An antibody Fv against RepL from Helicobacter suis

A protein surface that mixes positive charges with nonpolar patches poses two problems at once. Its lysines and arginines give up water when they are covered and generally need polar partners in return, while its nonpolar groups call for a close fit in shape. The site considered here, on the replication/maintenance protein RepL of Helicobacter suis, is such a surface, and the binder is an antibody Fv. The structures are all computed, and every verdict on binding comes from a prediction about the interface, never from a measurement.

The target sequence is: CNFDKLFTGILFHILGEIGGALLKACIKVIELRDRENSVFVTSVKLAKLCGVSLDTAKRALKALVDKKVLQPLTARGGAYRLNTKVVFIHQ

The starting Fv is: VH: EVQLVESGGGLVQPDGSLRLSCAVSGYTFNGYYSWNWIRQAPGKGLEWVASVNYNGLTDYNPSVKGRITISRDDSKNTFYLQMNSLRAEDTAVYYCARGGDVFLDVAFEVWGQGTLVTVSS VL: DIQLTQSPSSLSASVGDRVTITCRASQSISGRYADSLNWYQQKPGKAPKLLIYAADELESGVPSRFSGSGSGTDFTLTISSLQPEDFATYYCQQYSIDSDTFGQGTKVEIK

Folding the sequences together gives this model.
Amino acid sequence: CNFDKLFTGILFHILGEIGGALLKACIKVIELRDRENSVFVTSVKLAKLCGVSLDTAKRALKALVDKKVLQPLTARGGAYRLNTKVVFIHQ
Amino acid sequence: EVQLVESGGGLVQPDGSLRLSCAVSGYTFNGYYSWNWIRQAPGKGLEWVASVNYNGLTDYNPSVKGRITISRDDSKNTFYLQMNSLRAEDTAVYYCARGGDVFLDVAFEVWGQGTLVTVSS
Amino acid sequence: DIQLTQSPSSLSASVGDRVTITCRASQSISGRYADSLNWYQQKPGKAPKLLIYAADELESGVPSRFSGSGSGTDFTLTISSLQPEDFATYYCQQYSIDSDTFGQGTKVEIK
């Protein structure tokens, strides 16, 4: 559907050319969002869910936050809001 | 090597105020970490009090919300706990702690040695 | 809030014993991929020290005789062969987005 195509296109645009494992982890994070666009995940769990290294999972979360695709919700970590303005900017 | 040192504890009267400091050495606030206060009443267990992250976002234990403020001063590599309207149940050793990398885990990895706050009757 | 209850509250053991401490949560901790259960060791007059994070991940520099396991509401810290330096109080700690709490502690004493 349109929504999934938009997310994938924007991730690729924002993050630039990224390799398979890192891209897979970033996509998985977005897939974990709830109806309110919140995502609750740590690198330890993400690595297990995706079958990627812990370092790759950490780099994925960091990249999404640095590029403002995700906004942290807590000081301790593990909770994020998907930034729909960044993901939906071209509309 | 990261070291955290608490200061500012002491004896205070009920309804009084006190500011605790946690000086951080061996590392800067540039990393993606949380900075935390945890307290332990005499003979009791541990209780999380407040957290602030690298980006200034704060969280508080509901039991202290409205009376306690966490803050940081990046120029001094120090973070603070401002405690107001103190009560007898606030008597505790207060530890500061650095959390792990906020993307990795949510545990308290590095701890200071603690500072005692006593609220007299 | 999620309450954590540790069992036993105290125990006596000899050097070389296998020690098991349990931590039971009042609600499941496995509901979100960010929920975490951690274990700390505290010796008298000292700050706590992180042993296990994310239920079963050993912190760097912690001896391999320490291990963690469990999910949902039931979690376990195991010391496979108790050493003299392991006599301490142990705390579990959970983090969920709505809750950050510690168990009441388990004191491990010399028999």

Numbering runs sequentially along each chain and follows no antibody convention. Binder residues are marked heavy or light, and unmarked residues belong to the target. The site includes helical residues such as Lys48, Leu54 and Lys58, the strand residue Phe40, and a loop from Leu73 to Gly78. Each design makes one edit to the parent sequence, meaning the best sequence so far, and is compared with it.

1. When heavy Ser51Tyr is modeled, the complex is greatly destabilized. In the parent sequence, this small CDR-H2 serine lies against Arg76. With tyrosine, no reliable binding arrangement emerges, so there are no new contacts to inspect. A plausible inference is that the space beside the arginine cannot take an aromatic ring.

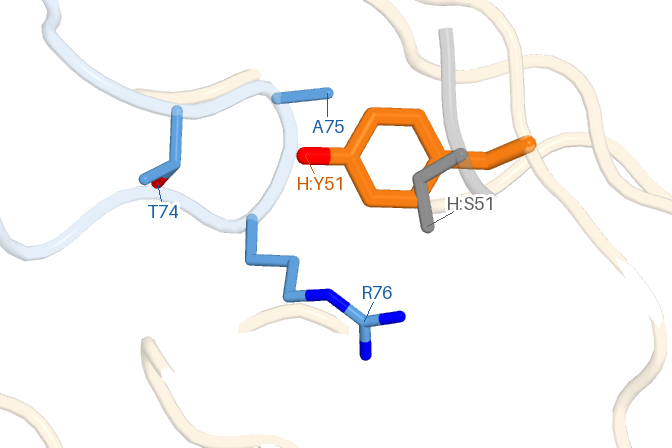
Heavy Ser51Tyr near Thr74, Ala75 and Arg76, with the old side chain in gray, the new one in orange and target residues in blue. Throughout, dashed lines are the polar contacts of just the one model drawn; the discussion ignores those that don't recur across predictions.

2. For light Ile97Leu, the predicted change in binding is negligible. The CDR-L3 isoleucine rests on Phe40 and Ala79, whereas leucine keeps only Phe40. Moving the branch point leaves a nonpolar group of the same size against the ring, which appears to suffice. The parent sequence stands.

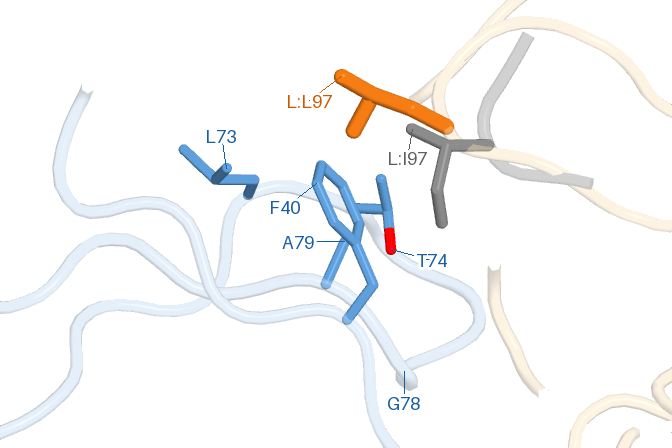
Light Ile97Leu with Phe40, Leu73, Thr74, Gly78 and Ala79.

3. The heavy Asn53Val variant is predicted to associate with the target far less readily than the parent sequence. Asparagine in CDR-H2 sits against Ala75, and the valine variant yields no trustworthy docked structure. Valine branches close to the backbone and lacks a polar amide. Either difference might matter beside the target loop, but the contacts cannot say which.

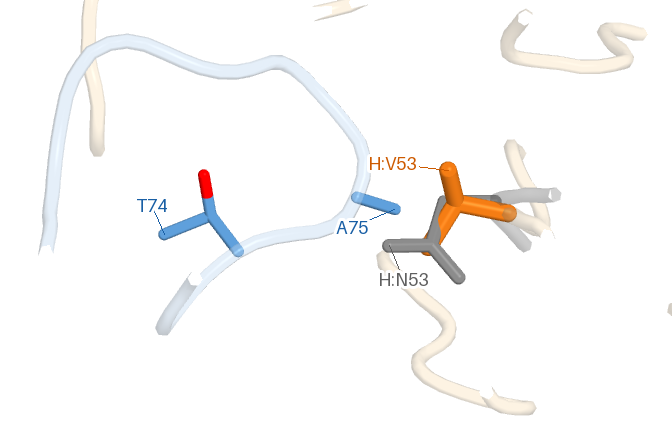
Heavy Asn53Val beside Thr74 and Ala75.

4. It seems from the model that light Glu57Tyr binds about as strongly as the parent sequence. The CDR-L2 glutamate touches Val44 and forms a salt bridge with Lys48. Tyrosine keeps the first contact and forfeits the second, while heavy Leu57 gains a contact with Pro72. The bridge may be dispensable because light Asp56 also pairs with Lys48. The edit is not kept.

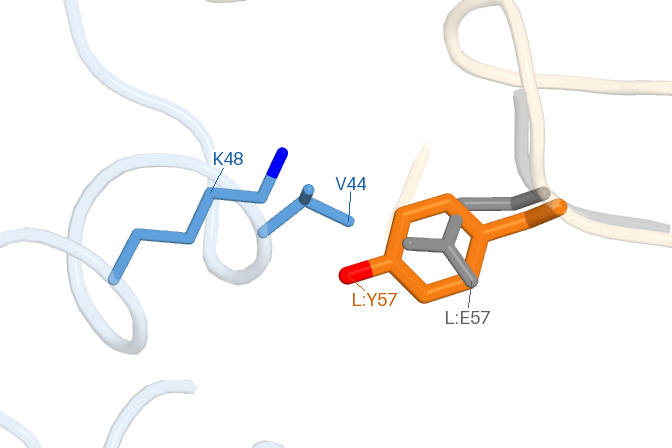
Light Glu57Tyr with Val44 and Lys48.

5. With light Asp100Phe, predicted affinity decreases. The CDR-L3 aspartate forms a salt bridge with Arg76, and phenylalanine merely lies against that residue. Heavy Ser51 also loses touch with Arg76, though heavy Leu57 reaches Pro72. An aromatic ring can interact favorably with an arginine, but here it seems a poor substitute for a negative charge.

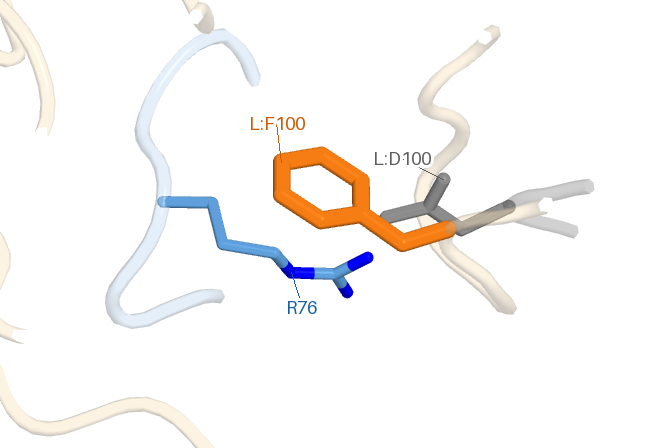
Light Asp100Phe beside Arg76.

6. When heavy Ser34Arg is modeled, the complex is strongly destabilized. The CDR-H1 serine only grazes Ala75 and Arg76, while its replacement brings a positive charge close to Arg76. That residue leaves heavy Ser51 and heavy Phe108, meets heavy Trp48 and forms a salt bridge with heavy Asp59. Hydrogen bonds to the loop backbone shift as well. Repulsion and added bulk probably outweigh the new contacts.

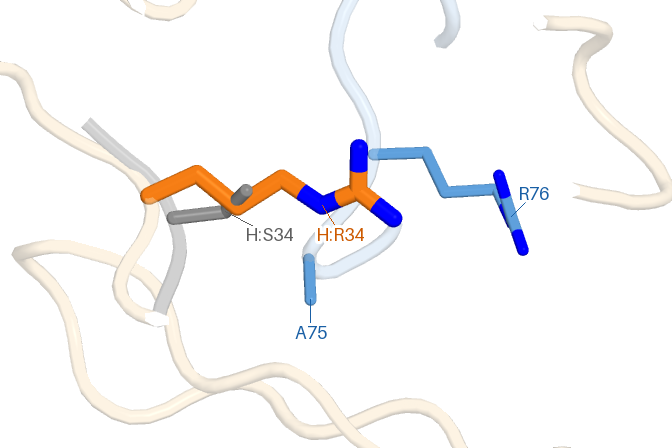
Heavy Ser34Arg near Ala75 and Arg76.

7. For light Asp100Arg, the predicted change in binding is a large decrease. The salt bridge to Arg76 loses its acidic partner, and the model no longer settles on a dependable complex. Charge reversal is the likely cause, since it both removes an attraction and places a long cation where the target presents its own.

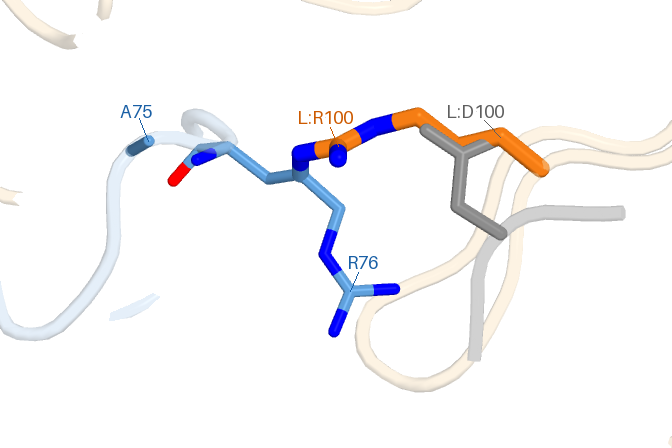
Light Asp100Arg with Ala75 and Arg76.

8. The light Tyr33Gln variant is expected to associate as readily as the parent sequence. The CDR-L1 tyrosine contacts Leu32, Val41, Lys45 and Leu49, and its backbone hydrogen-bonds to those of Phe40 and Thr42. Glutamine preserves the backbone bonds and the contacts with Val41 and Leu49. The ring thus seems to add little despite its wide reach, and the parent sequence is retained.

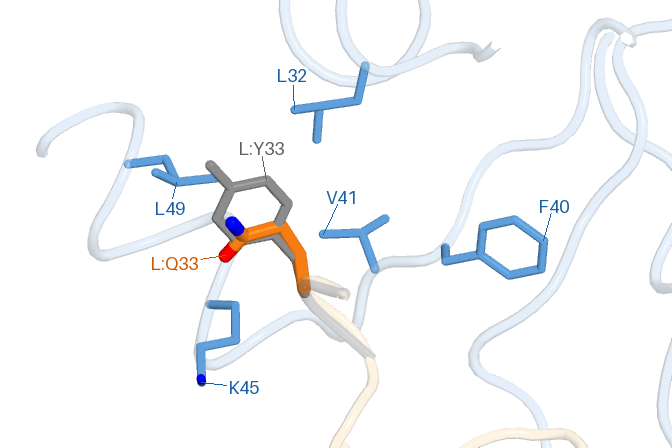
Light Tyr33Gln among Leu32, Phe40, Val41, Lys45 and Leu49.

9. Heavy Val106Ile appears in the model to bind about as strongly as the parent sequence. Both residues lie against Arg76 from CDR-H3 and hydrogen-bond to it through their backbone. The extra carbon of isoleucine also reaches Gly77, a small addition with no evident benefit. Valine stays.

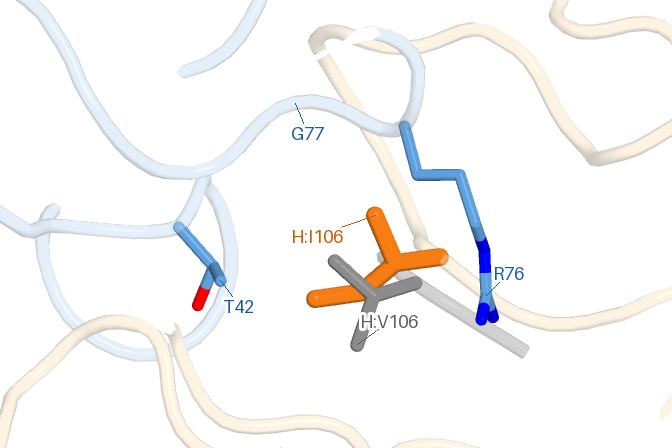
Heavy Val106Ile with Thr42, Arg76 and Gly77.

10. With heavy Leu104Val, predicted affinity increases. Leucine in CDR-H3 contacts Leu54. Valine keeps that contact, adds Lys58 and makes backbone-to-backbone hydrogen bonds with Ser43 and Val44. The shorter side chain may let the loop settle closer to the start of that target helix. Elsewhere, heavy Asn53 gains a hydrogen bond to the Ala75 backbone, while heavy Tyr32 loses one to Asp66. This design becomes the parent sequence.

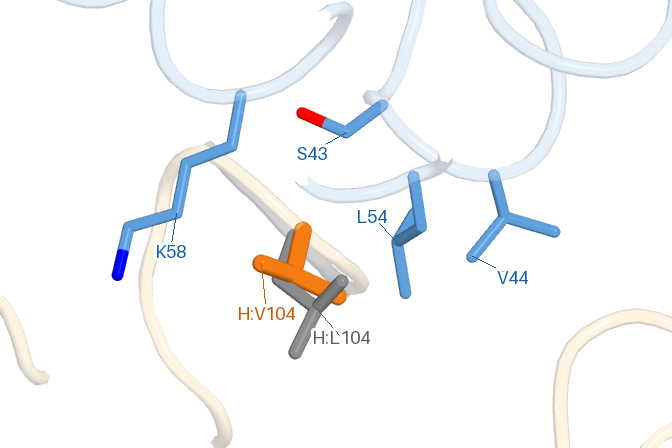
Heavy Leu104Val with Ser43, Val44, Leu54 and Lys58.

11. When light Gln93Trp is modeled, the complex is stabilized. The CDR-L3 glutamine hardly reaches Arg76, and tryptophan makes no persistent target contact, so the gain appears indirect. Heavy Trp48 now meets Arg76, and heavy Asp59 forms a salt bridge with it and contacts Ala75, although heavy Val104 leaves Lys58. The large ring may adjust how the two chains enclose the arginine. The edit joins heavy Leu104Val in the parent sequence.

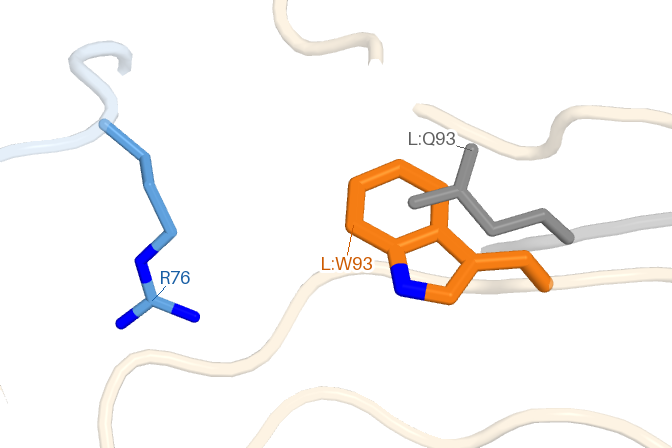
Light Gln93Trp and Arg76.

12. For light Arg32Tyr, essentially no change in binding is predicted. In the current parent sequence, this CDR-L1 arginine only brushes Phe40. Tyrosine rests against it, and neighboring light Tyr33 regains its Leu32 contact and its backbone bond to Phe40, while light Tyr95 loses packing against Thr74. Closer contact in this region brings no net return, and the edit is dropped.

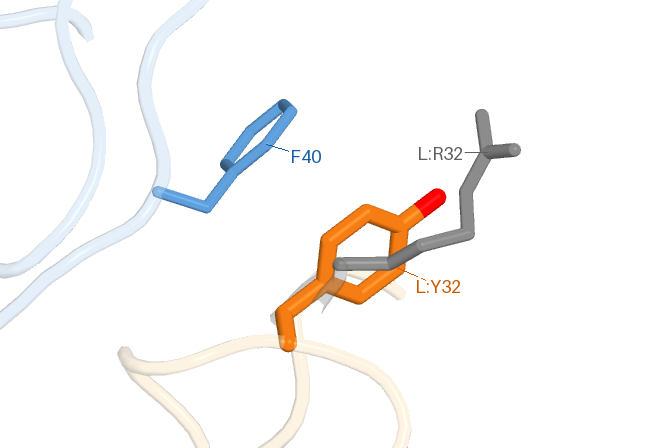
Light Arg32Tyr beside Phe40.

13. The heavy Val104Gly variant is predicted to associate less readily than the parent sequence. Glycine loses both the Leu54 contact and the backbone bonds to Ser43 and Val44, and only skims the target. The salt bridges from heavy Asp101 to Lys58 and from heavy Asp59 to Arg76 also disappear. Since valine outperforms both leucine and glycine, the position seems to need a compact side chain that still fills space and restrains the backbone.

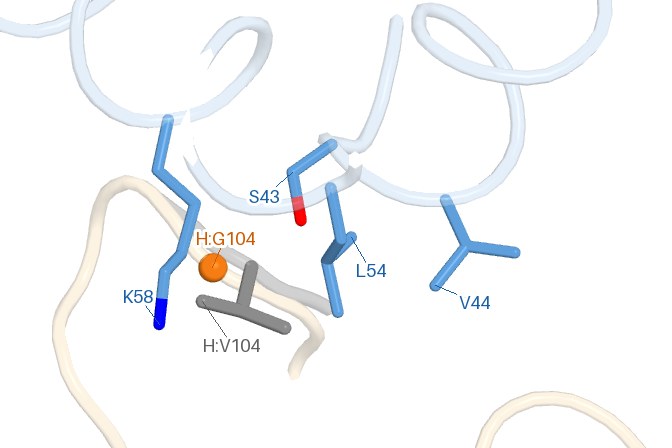
Heavy Val104Gly with Ser43, Val44, Leu54 and Lys58.

14. In the model, heavy Asp105Thr seems to bind about as strongly as the parent sequence. This CDR-H3 aspartate makes only glancing contact with Thr42 and Val44, and threonine does likewise while also grazing Arg76. The acid has no salt bridge to the target, which may explain why removing it costs little. The parent sequence is unchanged.

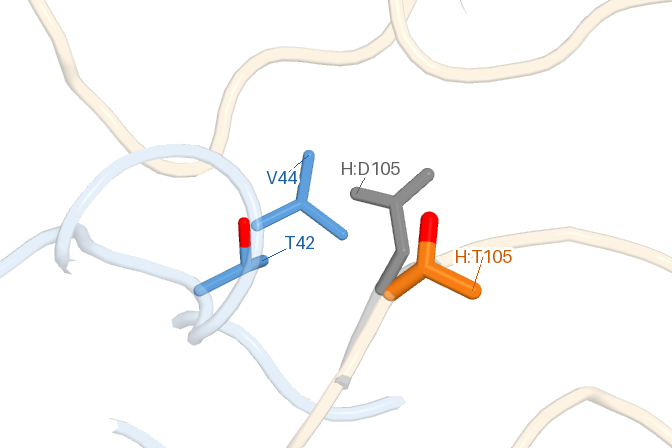
Heavy Asp105Thr near Thr42 and Val44.

15. With light Asp100Tyr, predicted affinity decreases sharply. Tyrosine lies against Arg76 and hydrogen-bonds to it, but the salt bridge is gone, and the arginine loses contact with heavy Ser34, heavy Trp48 and heavy Ser51. Gains at Phe40, Lys58 and Lys62 do not compensate. As with phenylalanine and arginine, a bulky residue without negative charge seems unable to hold Arg76 in place.

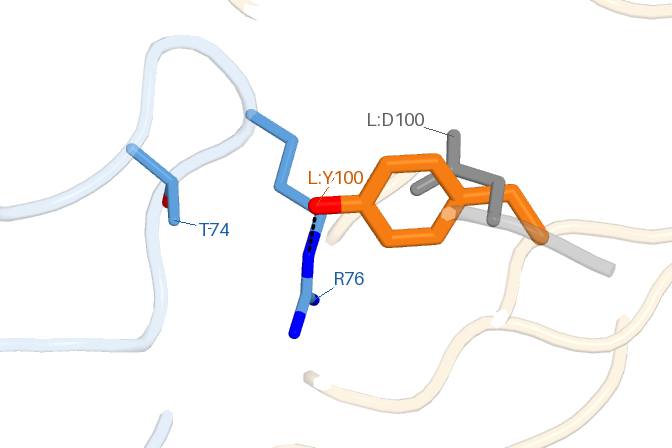
Light Asp100Tyr with Thr74 and Arg76.

16. When light Ile97Leu is modeled again, now in the doubly edited parent sequence, the stability of the complex is essentially unaffected. Isoleucine here contacts Phe40 and Thr74, whereas leucine contacts Phe40 and Leu73. In both backgrounds, the contact with Phe40 survives and the secondary partner appears to matter little. Isoleucine is kept.

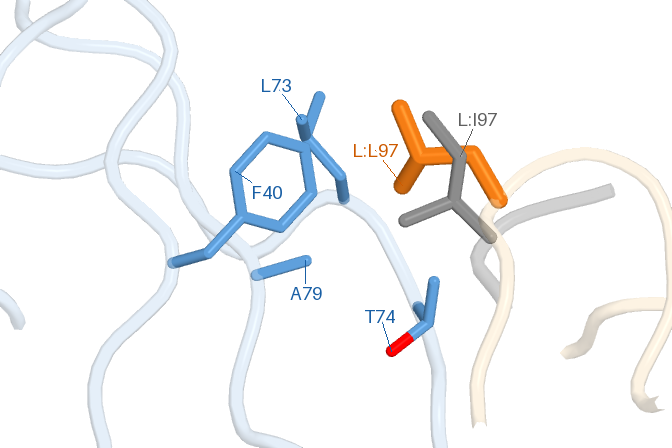
Light Ile97Leu with Phe40, Leu73, Thr74 and Ala79.

17. For heavy Ser34Tyr, the predicted change in binding is a decrease. Serine in this parent sequence lies against Arg76, and so does tyrosine, so the contacts alone do not explain the loss. Because both a charged and a neutral large residue fare worse here, crowding is a reasonable inference. Serine remains.

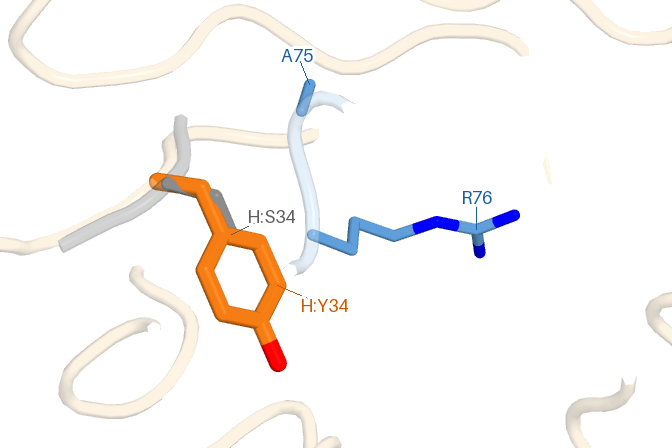
Heavy Ser34Tyr near Ala75 and Arg76.

The best sequence overall is that of design 11, heavy Leu104Val/light Gln93Trp. It is predicted to bind far better than the starting Fv, and its interface is modeled with confidence.

The final Fv is: VH: EVQLVESGGGLVQPDGSLRLSCAVSGYTFNGYYSWNWIRQAPGKGLEWVASVNYNGLTDYNPSVKGRITISRDDSKNTFYLQMNSLRAEDTAVYYCARGGDVFVDVAFEVWGQGTLVTVSS VL: DIQLTQSPSSLSASVGDRVTITCRASQSISGRYADSLNWYQQKPGKAPKLLIYAADELESGVPSRFSGSGSGTDFTLTISSLQPEDFATYYCWQYSIDSDTFGQGTKVEIK

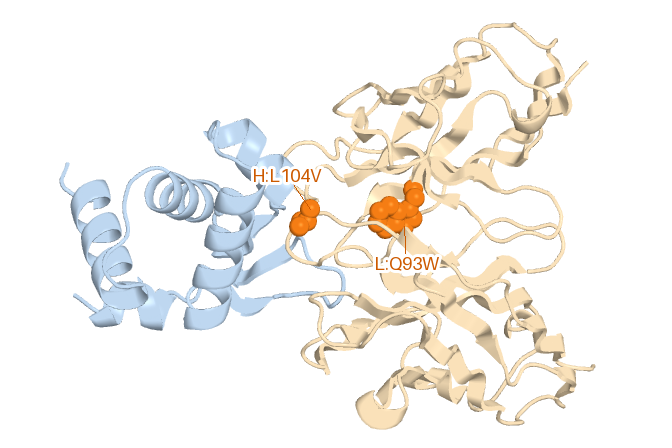
The whole final complex, with the target in pale blue, the binder in pale orange and the side chains that differ from the start as orange spheres.

The predictions favor, above all, a close-fitting, acidic enclosure for Arg76. Light Asp100 and heavy Asp59 supply the charges, heavy Trp48, heavy Val102, heavy Val106 and light Tyr95 line the walls, and small serines at heavy 34 and heavy 51 leave room. Tryptophan at light 93 seems to help from behind the contact surface, and asparagine is preferred to valine at heavy 53, beside Ala75.

A second anchor lies in CDR-H3, where the predictions favor a compact, branched valine at heavy 104, resting on Leu54 with its backbone bonded to Ser43 and Val44. Nearby, heavy Phe103 contacts Leu61, Lys62 and Val65, and heavy Asp101 pairs with Lys58, though no edit tests either residue. Light 32, 33, 57 and 97 and heavy 105 and 106 each accept the substitution tried with little predicted effect. The changes to avoid are positive charge or added bulk beside Arg76, loss of the acid at light 100, and glycine at heavy 104.